Designing a Minibinder for a PRD Domain

The site on this target, a PRD domain-containing protein from Bacilli, poses a mixed chemical problem. Its helices expose aliphatic and aromatic side chains among acidic and basic ones, so a binder has to cover oily surface while leaving charges either solvated or paired. The starting design is a helical minibinder of 94 residues. All structures and outcomes here come from computation, not from experiment.

Target: MDYAKLVGGVADIVKYELKIDFDIEGVHYQRFITHLKFFIQRYFDGKMINENDDGLFEQIAILYPKALAVAYKAKEYIEILYETKINKEEITYLTVHINRLMSNNNIHDKEINDNKK

Starting binder: MTEKELYKAVEDTLKELKKENPNFLAQDLLNKLEENGFEVEKKGDIFTLKLNGVSVIFDVSEDLKKFKKRFPEPTEEDLLEIAVAAILGKVRAN

Structure prediction before any mutation:
Amino acid sequence: MDYAKLVGGVADIVKYELKIDFDIEGVHYQRFITHLKFFIQRYFDGKMINENDDGLFEQIAILYPKALAVAYKAKEYIEILYETKINKEEITYLTVHINRLMSNNNIHDKEINDNKK
Amino acid sequence: MTEKELYKAVEDTLKELKKENPNFLAQDLLNKLEENGFEVEKKGDIFTLKLNGVSVIFDVSEDLKKFKKRFPEPTEEDLLEIAVAAILGKVRAN
């Protein structure tokens, strides 16, 4: 699977798990995709950083549990396709970007989230 | 008022905000802190929270440096998300 297909696959997981129709031309979606591209590029280049500092991860897990769950789905998807594991520090930053997408997209897709039965 | 009481007030503000908006952004928390009487100052990578005559300083420069190593060209909003998460980690460690 090439770089562009992995970026697309992760974006699809995020869309599916959040149950949101993204405005793909919107600035919030484009910012998320830009950050996802940097994340995937570091993964493929073997440049993921692990400084053994889980402090921020622990706070993000408390703050944004739904975004973290989605980030873990993306992690599992990538790791099924490739052998290299993704460390907690990298998942922390992906979670922050997913949460920004969730929050900003809720302004545009509020009825979808409010109509959950 | 003590620094410990200031930290408690930050935690209480966070609990209020999570109840109102579980997908809040960093700016939402800063706004809620100010609504609850905090003065929030940012000078570079240094944040100062003031409440009722007590000030606590948070240096998030290393947290932002780690983020910038991973993401060239972050927005101010991206940096704020990391900064506020780091501040909350320092508050909870006390």

Each trial makes substitutions in the parent, the best binder so far.

Q: In trial 1, is the variant with Leu25 to Tyr, Ala86 to Leu and Arg92 to Ser predicted to improve on the starting design?

A: No, it is a large step backward. In the parent, Leu25 lies against the target's Arg100 and Ser103, Ala86 grazes its Leu56, and Arg92 meets its Gln59 and Ile62. The variant cannot be placed reliably on the target, and no single substitution can be blamed.

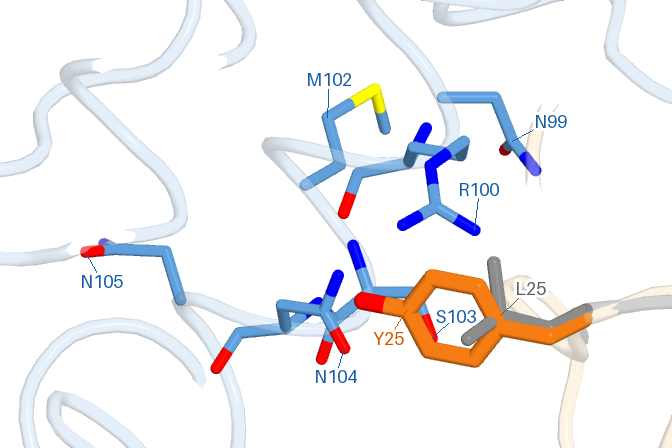
Leu25 to Tyr, overlaid on the parent's pose near target Arg100 and Ser103, with the old side chain gray, the new one orange and target residues blue. In every panel, a dashed line is a polar contact in that particular model; some don't hold up in repeat predictions, and the text doesn't count them.

Q: In trial 2, what happens to binding if we go with Phe24 to Val, Thr75 to Arg and Glu81 to Leu?

A: Predicted binding gets weaker. Val24 lacks the ring's packing against target Leu63 and Tyr64, Arg75 brings positive charge near target Arg31 and Arg100, and Leu81 trades contact with target Arg100 for Tyr64. Lost packing and repulsion may both contribute.

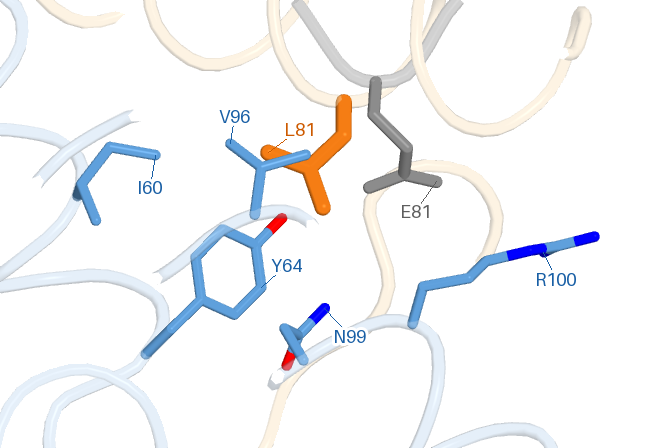
Glu81 to Leu, with target Tyr64, Val96 and Arg100.

Q: In trial 3, is the Phe67 to Leu variant a weaker or stronger partner for the target?

A: Stronger, the prediction suggests, and it becomes the parent. Phe67, in the binder's third helix, touches target Tyr93 and His97, whereas leucine keeps only Tyr93. The smaller side chain may fit these surroundings more easily, but no new contact explains the gain.

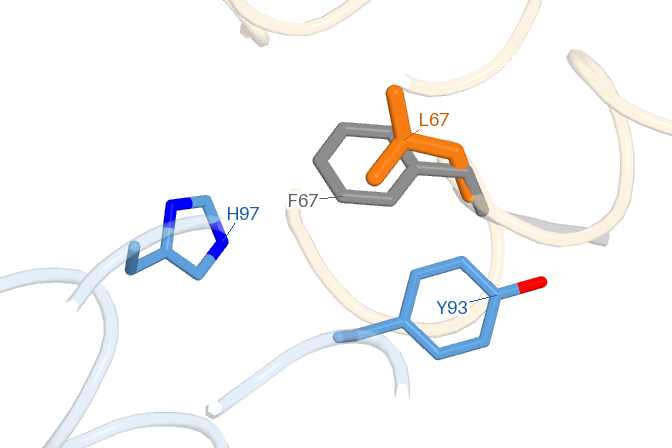
Phe67 to Leu, with target Tyr93 and His97.

Q: In trial 4, should I expect Leu88 to Met to boost binding?

A: Yes, a boost is predicted, and Met88 is carried forward. Leucine, in the binder's fourth helix, rests on target Leu63, while methionine only brushes Leu63 and Gln59. Its flexibility might help, though the contacts offer no clear reason.

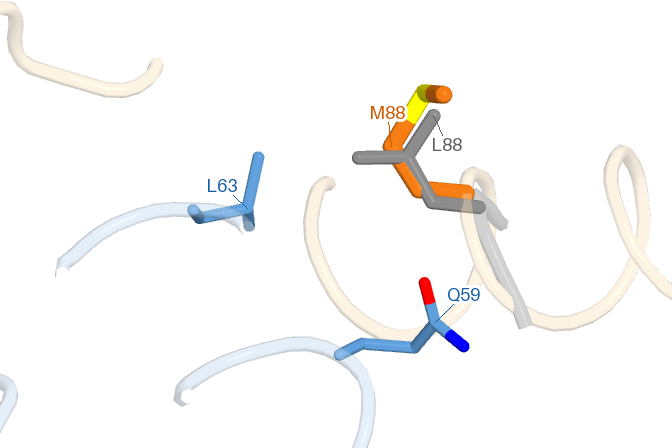
Leu88 to Met, with target Gln59 and Leu63.

Q: In trial 5, what happens to binding in the Leu25 to Thr variant?

A: It is predicted to go down. This loop leucine packs against target Ser103, which the shorter, polar threonine hardly reaches. Farther away, binder Arg70 loses its salt bridge to target Glu89 and binder Phe71 leaves target Tyr93, so the cost may be indirect.

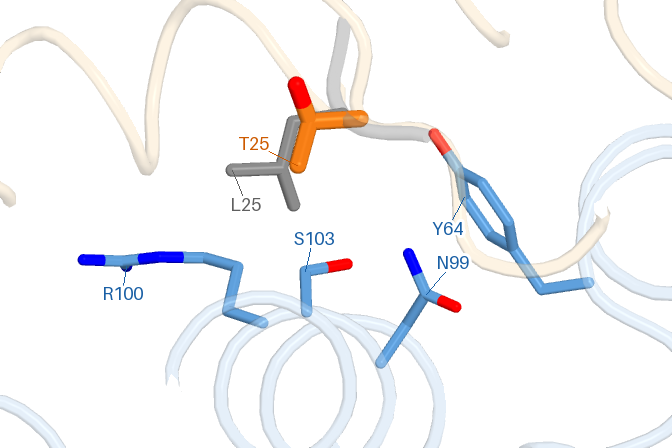
Leu25 to Thr, with target Tyr64, Asn99 and Ser103.

Q: In trial 6, are Asn52 to Lys, Leu67 to Phe and Lys69 to Glu together predicted to improve on the parent?

A: No, they are a large step backward. Binder position 52 has no lasting target contact either way, and position 67 stays on target Tyr93. Glu69 forfeits a salt bridge to target Glu51, while binder Arg70 shifts to Glu51 from target Glu89. The disturbed charge network is a plausible cause.

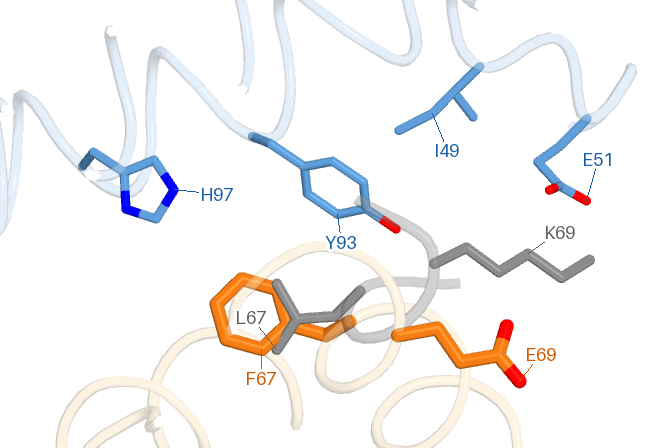
Leu67 to Phe and Lys69 to Glu, with target Glu51 and Tyr93.

Q: In trial 7, what happens to binding if we choose Pro72 to Ala?

A: Predicted binding gets much weaker. Both residues lie against target Phe38, so the contacts do not explain the drop. Proline restricts the backbone and may hold this binder loop in a useful shape.

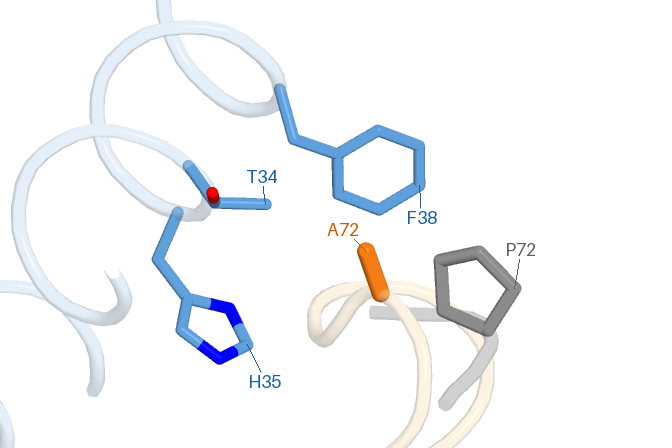
Pro72 to Ala, with target Thr34, His35 and Phe38.

Q: In trial 8, do Leu25 to Ile, Arg70 to Leu and Glu81 to Asp make a weaker or stronger partner?

A: Far weaker, by prediction. Leu70 preserves packing but loses arginine's salt bridges to target Glu89 and Glu90 and its hydrogen bond to the target's Ile49 backbone. Asp81 pairs with target Arg100 in place of binder Asp78, and Ile25 makes only glancing contacts. The lost charge at position 70 probably contributes.

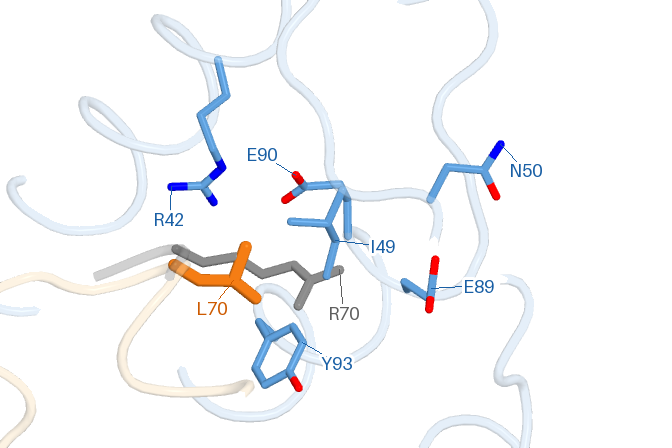
Arg70 to Leu, with target Ile49, Glu89 and Glu90.

Q: In trial 9, should I expect a boost from Lys18 to Tyr, Phe24 to Arg and Arg70 to Lys?

A: No, a steep decline is predicted. In the parent, Lys18 hydrogen-bonds to the target's Ile62 backbone, Phe24 covers its Leu63 and Tyr64, and Arg70 pairs with its Glu89 and Glu90. Altering all three gives no trustworthy model of the complex, so their effects cannot be separated.

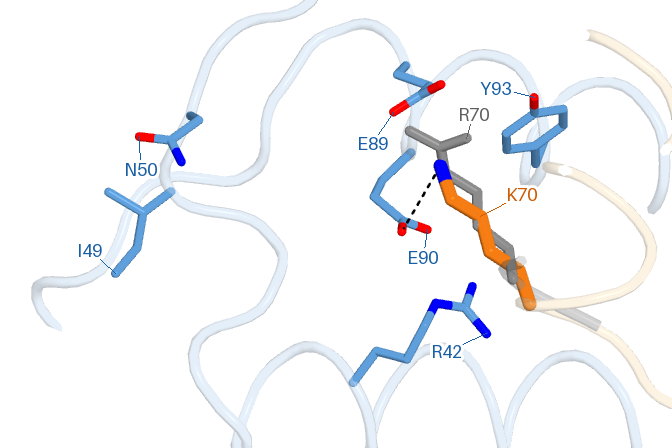
Arg70 to Lys, with target Glu89, Glu90 and Tyr93.

Q: In trial 10, what happens to binding with Lys69 to Glu alone?

A: It is expected to go down. A salt bridge from the binder's third helix to target Glu51 gives way to two neighboring negative charges. Binder Lys66 picks up Glu51, apparently without making up the loss.

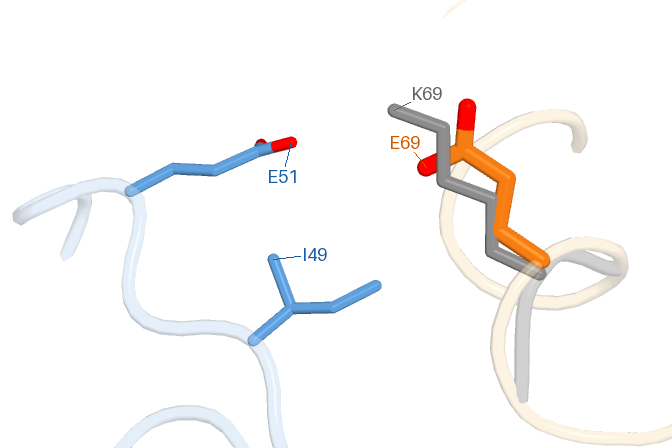
Lys69 to Glu, with target Ile49 and Glu51.

Q: In trial 11, is Arg92 to Glu predicted to be an improvement on the parent?

A: No, a step backward. From the binder's fourth helix, arginine hydrogen-bonds to target Gln59 and leans on target Ile62. Glutamate scarcely reaches either, which may account for the decline.

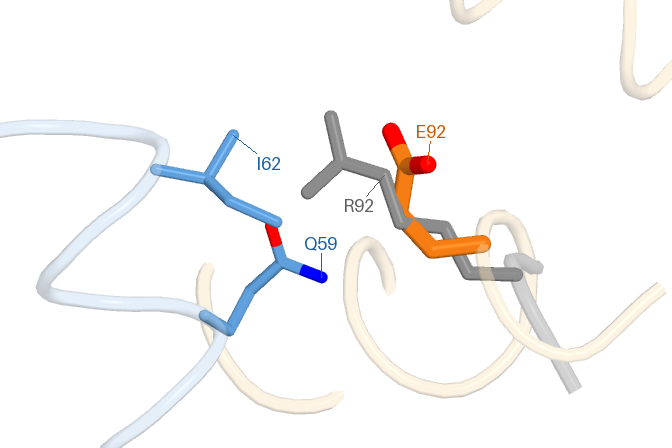
Arg92 to Glu, with target Gln59 and Ile62.

Q: In trial 12, what happens to binding if we go with Arg70 to Ala?

A: Modelled binding gets weaker. Alanine retains the backbone hydrogen bond to target Arg42 and contact with target Tyr93, but loses the links to target Ile49, Glu89 and Glu90. This acidic patch seems to suit a long, positive side chain.

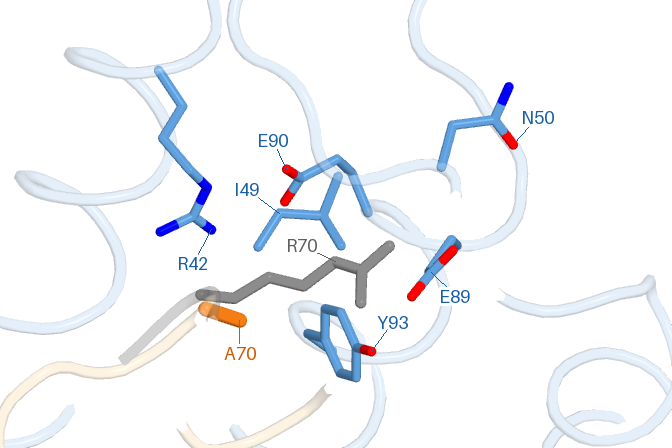
Arg70 to Ala, with target Arg42, Glu89, Glu90 and Tyr93.

Q: In trial 13, is the Leu25 to Ala variant a weaker or stronger partner?

A: Neither, according to the prediction, so the parent stays. Packing against target Ser103 fades, while binder Glu81 gains contact with target Arg100. Since alanine is tolerated, small size alone is unlikely to explain threonine's result.

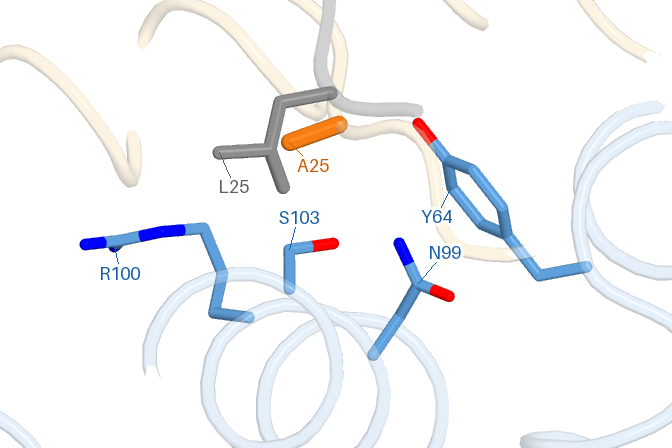
Leu25 to Ala, with target Tyr64, Asn99 and Ser103.

Q: In trial 14, should I expect Leu25 to Ile alone to boost binding?

A: Yes, a boost is predicted, and Ile25 joins the parent. It only skims the target around Ser103, where leucine packs, but binder Ala26 gains a backbone hydrogen bond to target Tyr64, and binder Glu81 settles against that ring. A nonpolar side chain branched near the backbone may position the loop better.

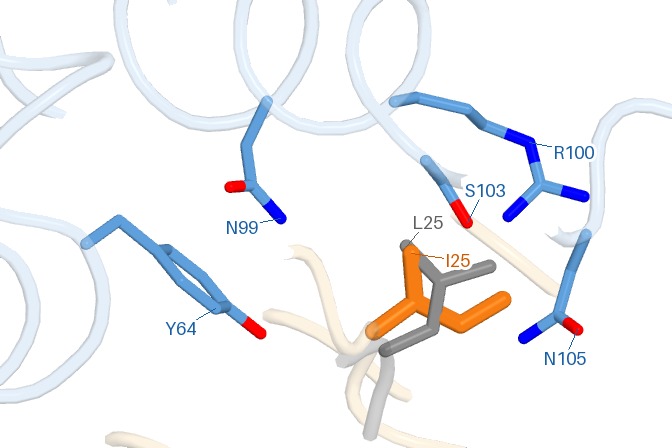
Leu25 to Ile, with target Tyr64, Arg100 and Ser103.

Q: In trial 15, what happens to binding in the Phe71 to His variant?

A: Computed binding goes down. This loop residue keeps target His35 and Tyr93 but exchanges target Phe38 for His97. The smaller, more polar ring may cover this aromatic patch less well.

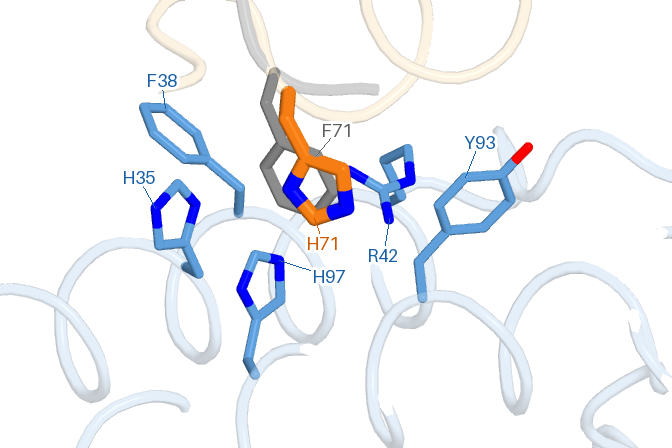
Phe71 to His, with target His35, Phe38, Tyr93 and His97.

Q: In trial 16, is Arg92 to Asn predicted to improve on the parent?

A: No, they are roughly equal, and Arg92 stays. Asparagine loses contact with target Ile62 but keeps the hydrogen bond to target Gln59. Set beside glutamate's result, this suggests that a neutral hydrogen-bonding group is enough here.

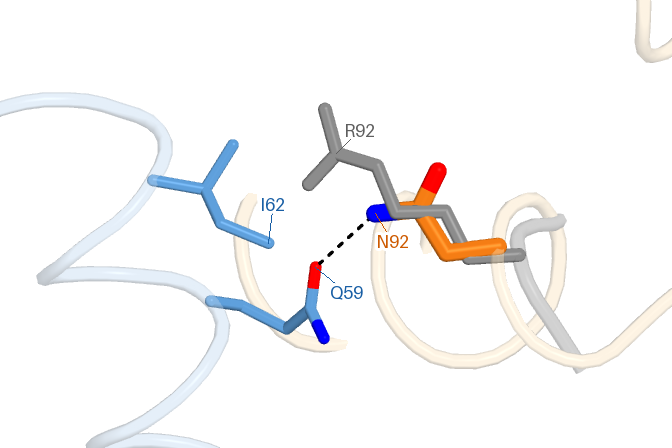
Arg92 to Asn, with target Gln59 and Ile62.

Q: In trial 17, what happens to binding if we combine Leu67 to Phe, Phe71 to His and Pro74 to Ala?

A: Predicted binding improves, and all three are kept. Position 71 leaves target His35 and Phe38 for Arg42 and Glu89, and hydrogen-bonds to target Glu90. Phe67 touches target Glu89 as well as Tyr93, which Ala74 now grazes. Binder Glu73 gains a salt bridge to target Arg42, and binder Arg70 replaces Lys69 as the partner of target Glu51.

His71 alone is unfavorable, and Phe67 undoes an earlier gain, so context matters. Removing Pro74 may let the loop rearrange, but no variant isolates that substitution.

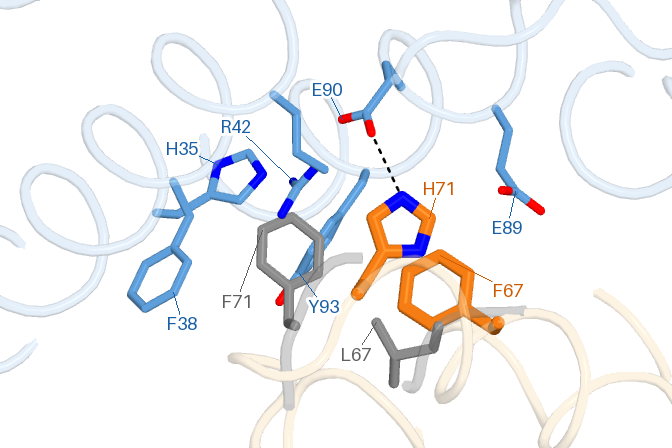
Phe71 to His and Leu67 to Phe, with target Arg42, Glu89, Glu90 and Tyr93.

Q: In trial 18, is the His71 to Lys variant a weaker or stronger partner?

A: Neither, as modelled, so His71 stays. Lysine forms salt bridges with target Glu89 and Glu90 where histidine offers packing and a hydrogen bond. It also sits near the target's positive Arg42, and binder Arg70 loses its bridge to target Glu51, so gains and costs may cancel.

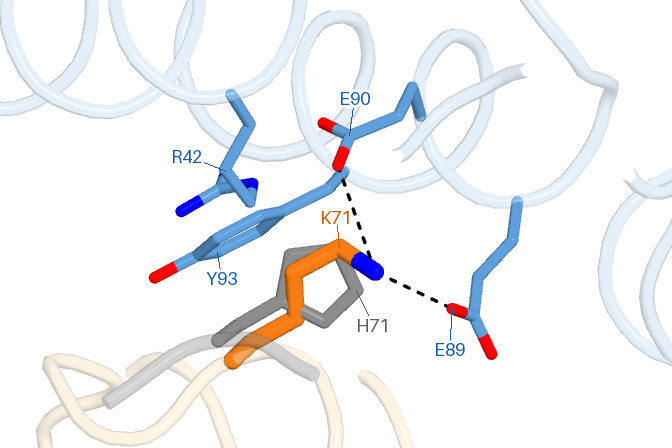
His71 to Lys, with target Arg42, Glu89 and Glu90.

The best design overall comes from trial 17 and is predicted to be far better than the start. It carries Leu25 to Ile, Phe71 to His, Pro74 to Ala and Leu88 to Met, with position 67 back at phenylalanine.

Final binder: MTEKELYKAVEDTLKELKKENPNFIAQDLLNKLEENGFEVEKKGDIFTLKLNGVSVIFDVSEDLKKFKKRHPEATEEDLLEIAVAAIMGKVRAN

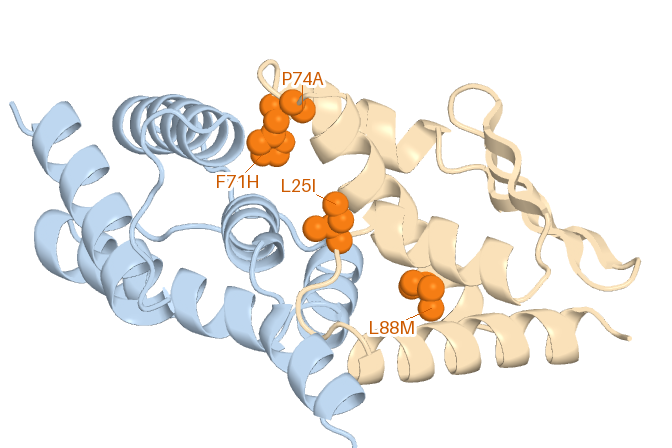
The final complex, with the target pale blue, the binder pale orange and side chains that differ from the start as orange spheres.

The predictions favor a binder that meets the target's Glu51, Glu89 and Glu90 with positive or hydrogen-bonding groups: Arg70 and, in the rearranged loop with Phe67 and Ala74, histidine or lysine at 71. The binder's acidic Glu73, Glu77 and Asp78 pair with target Arg42, Arg31 and Arg100, and its nonpolar Leu14, Phe24, Ile82 and Ala85 cover target Leu56, Ile60, Leu63 and Tyr64, though none of these is tested alone.

Elsewhere on the binder, the predictions favor isoleucine at 25, proline at 72, methionine at 88 and, at 92, a side chain able to donate a hydrogen bond. They disfavor glutamate at 69 or 92, threonine at 25, alanine at 70 or 72, and histidine at 71 without its accompanying substitutions.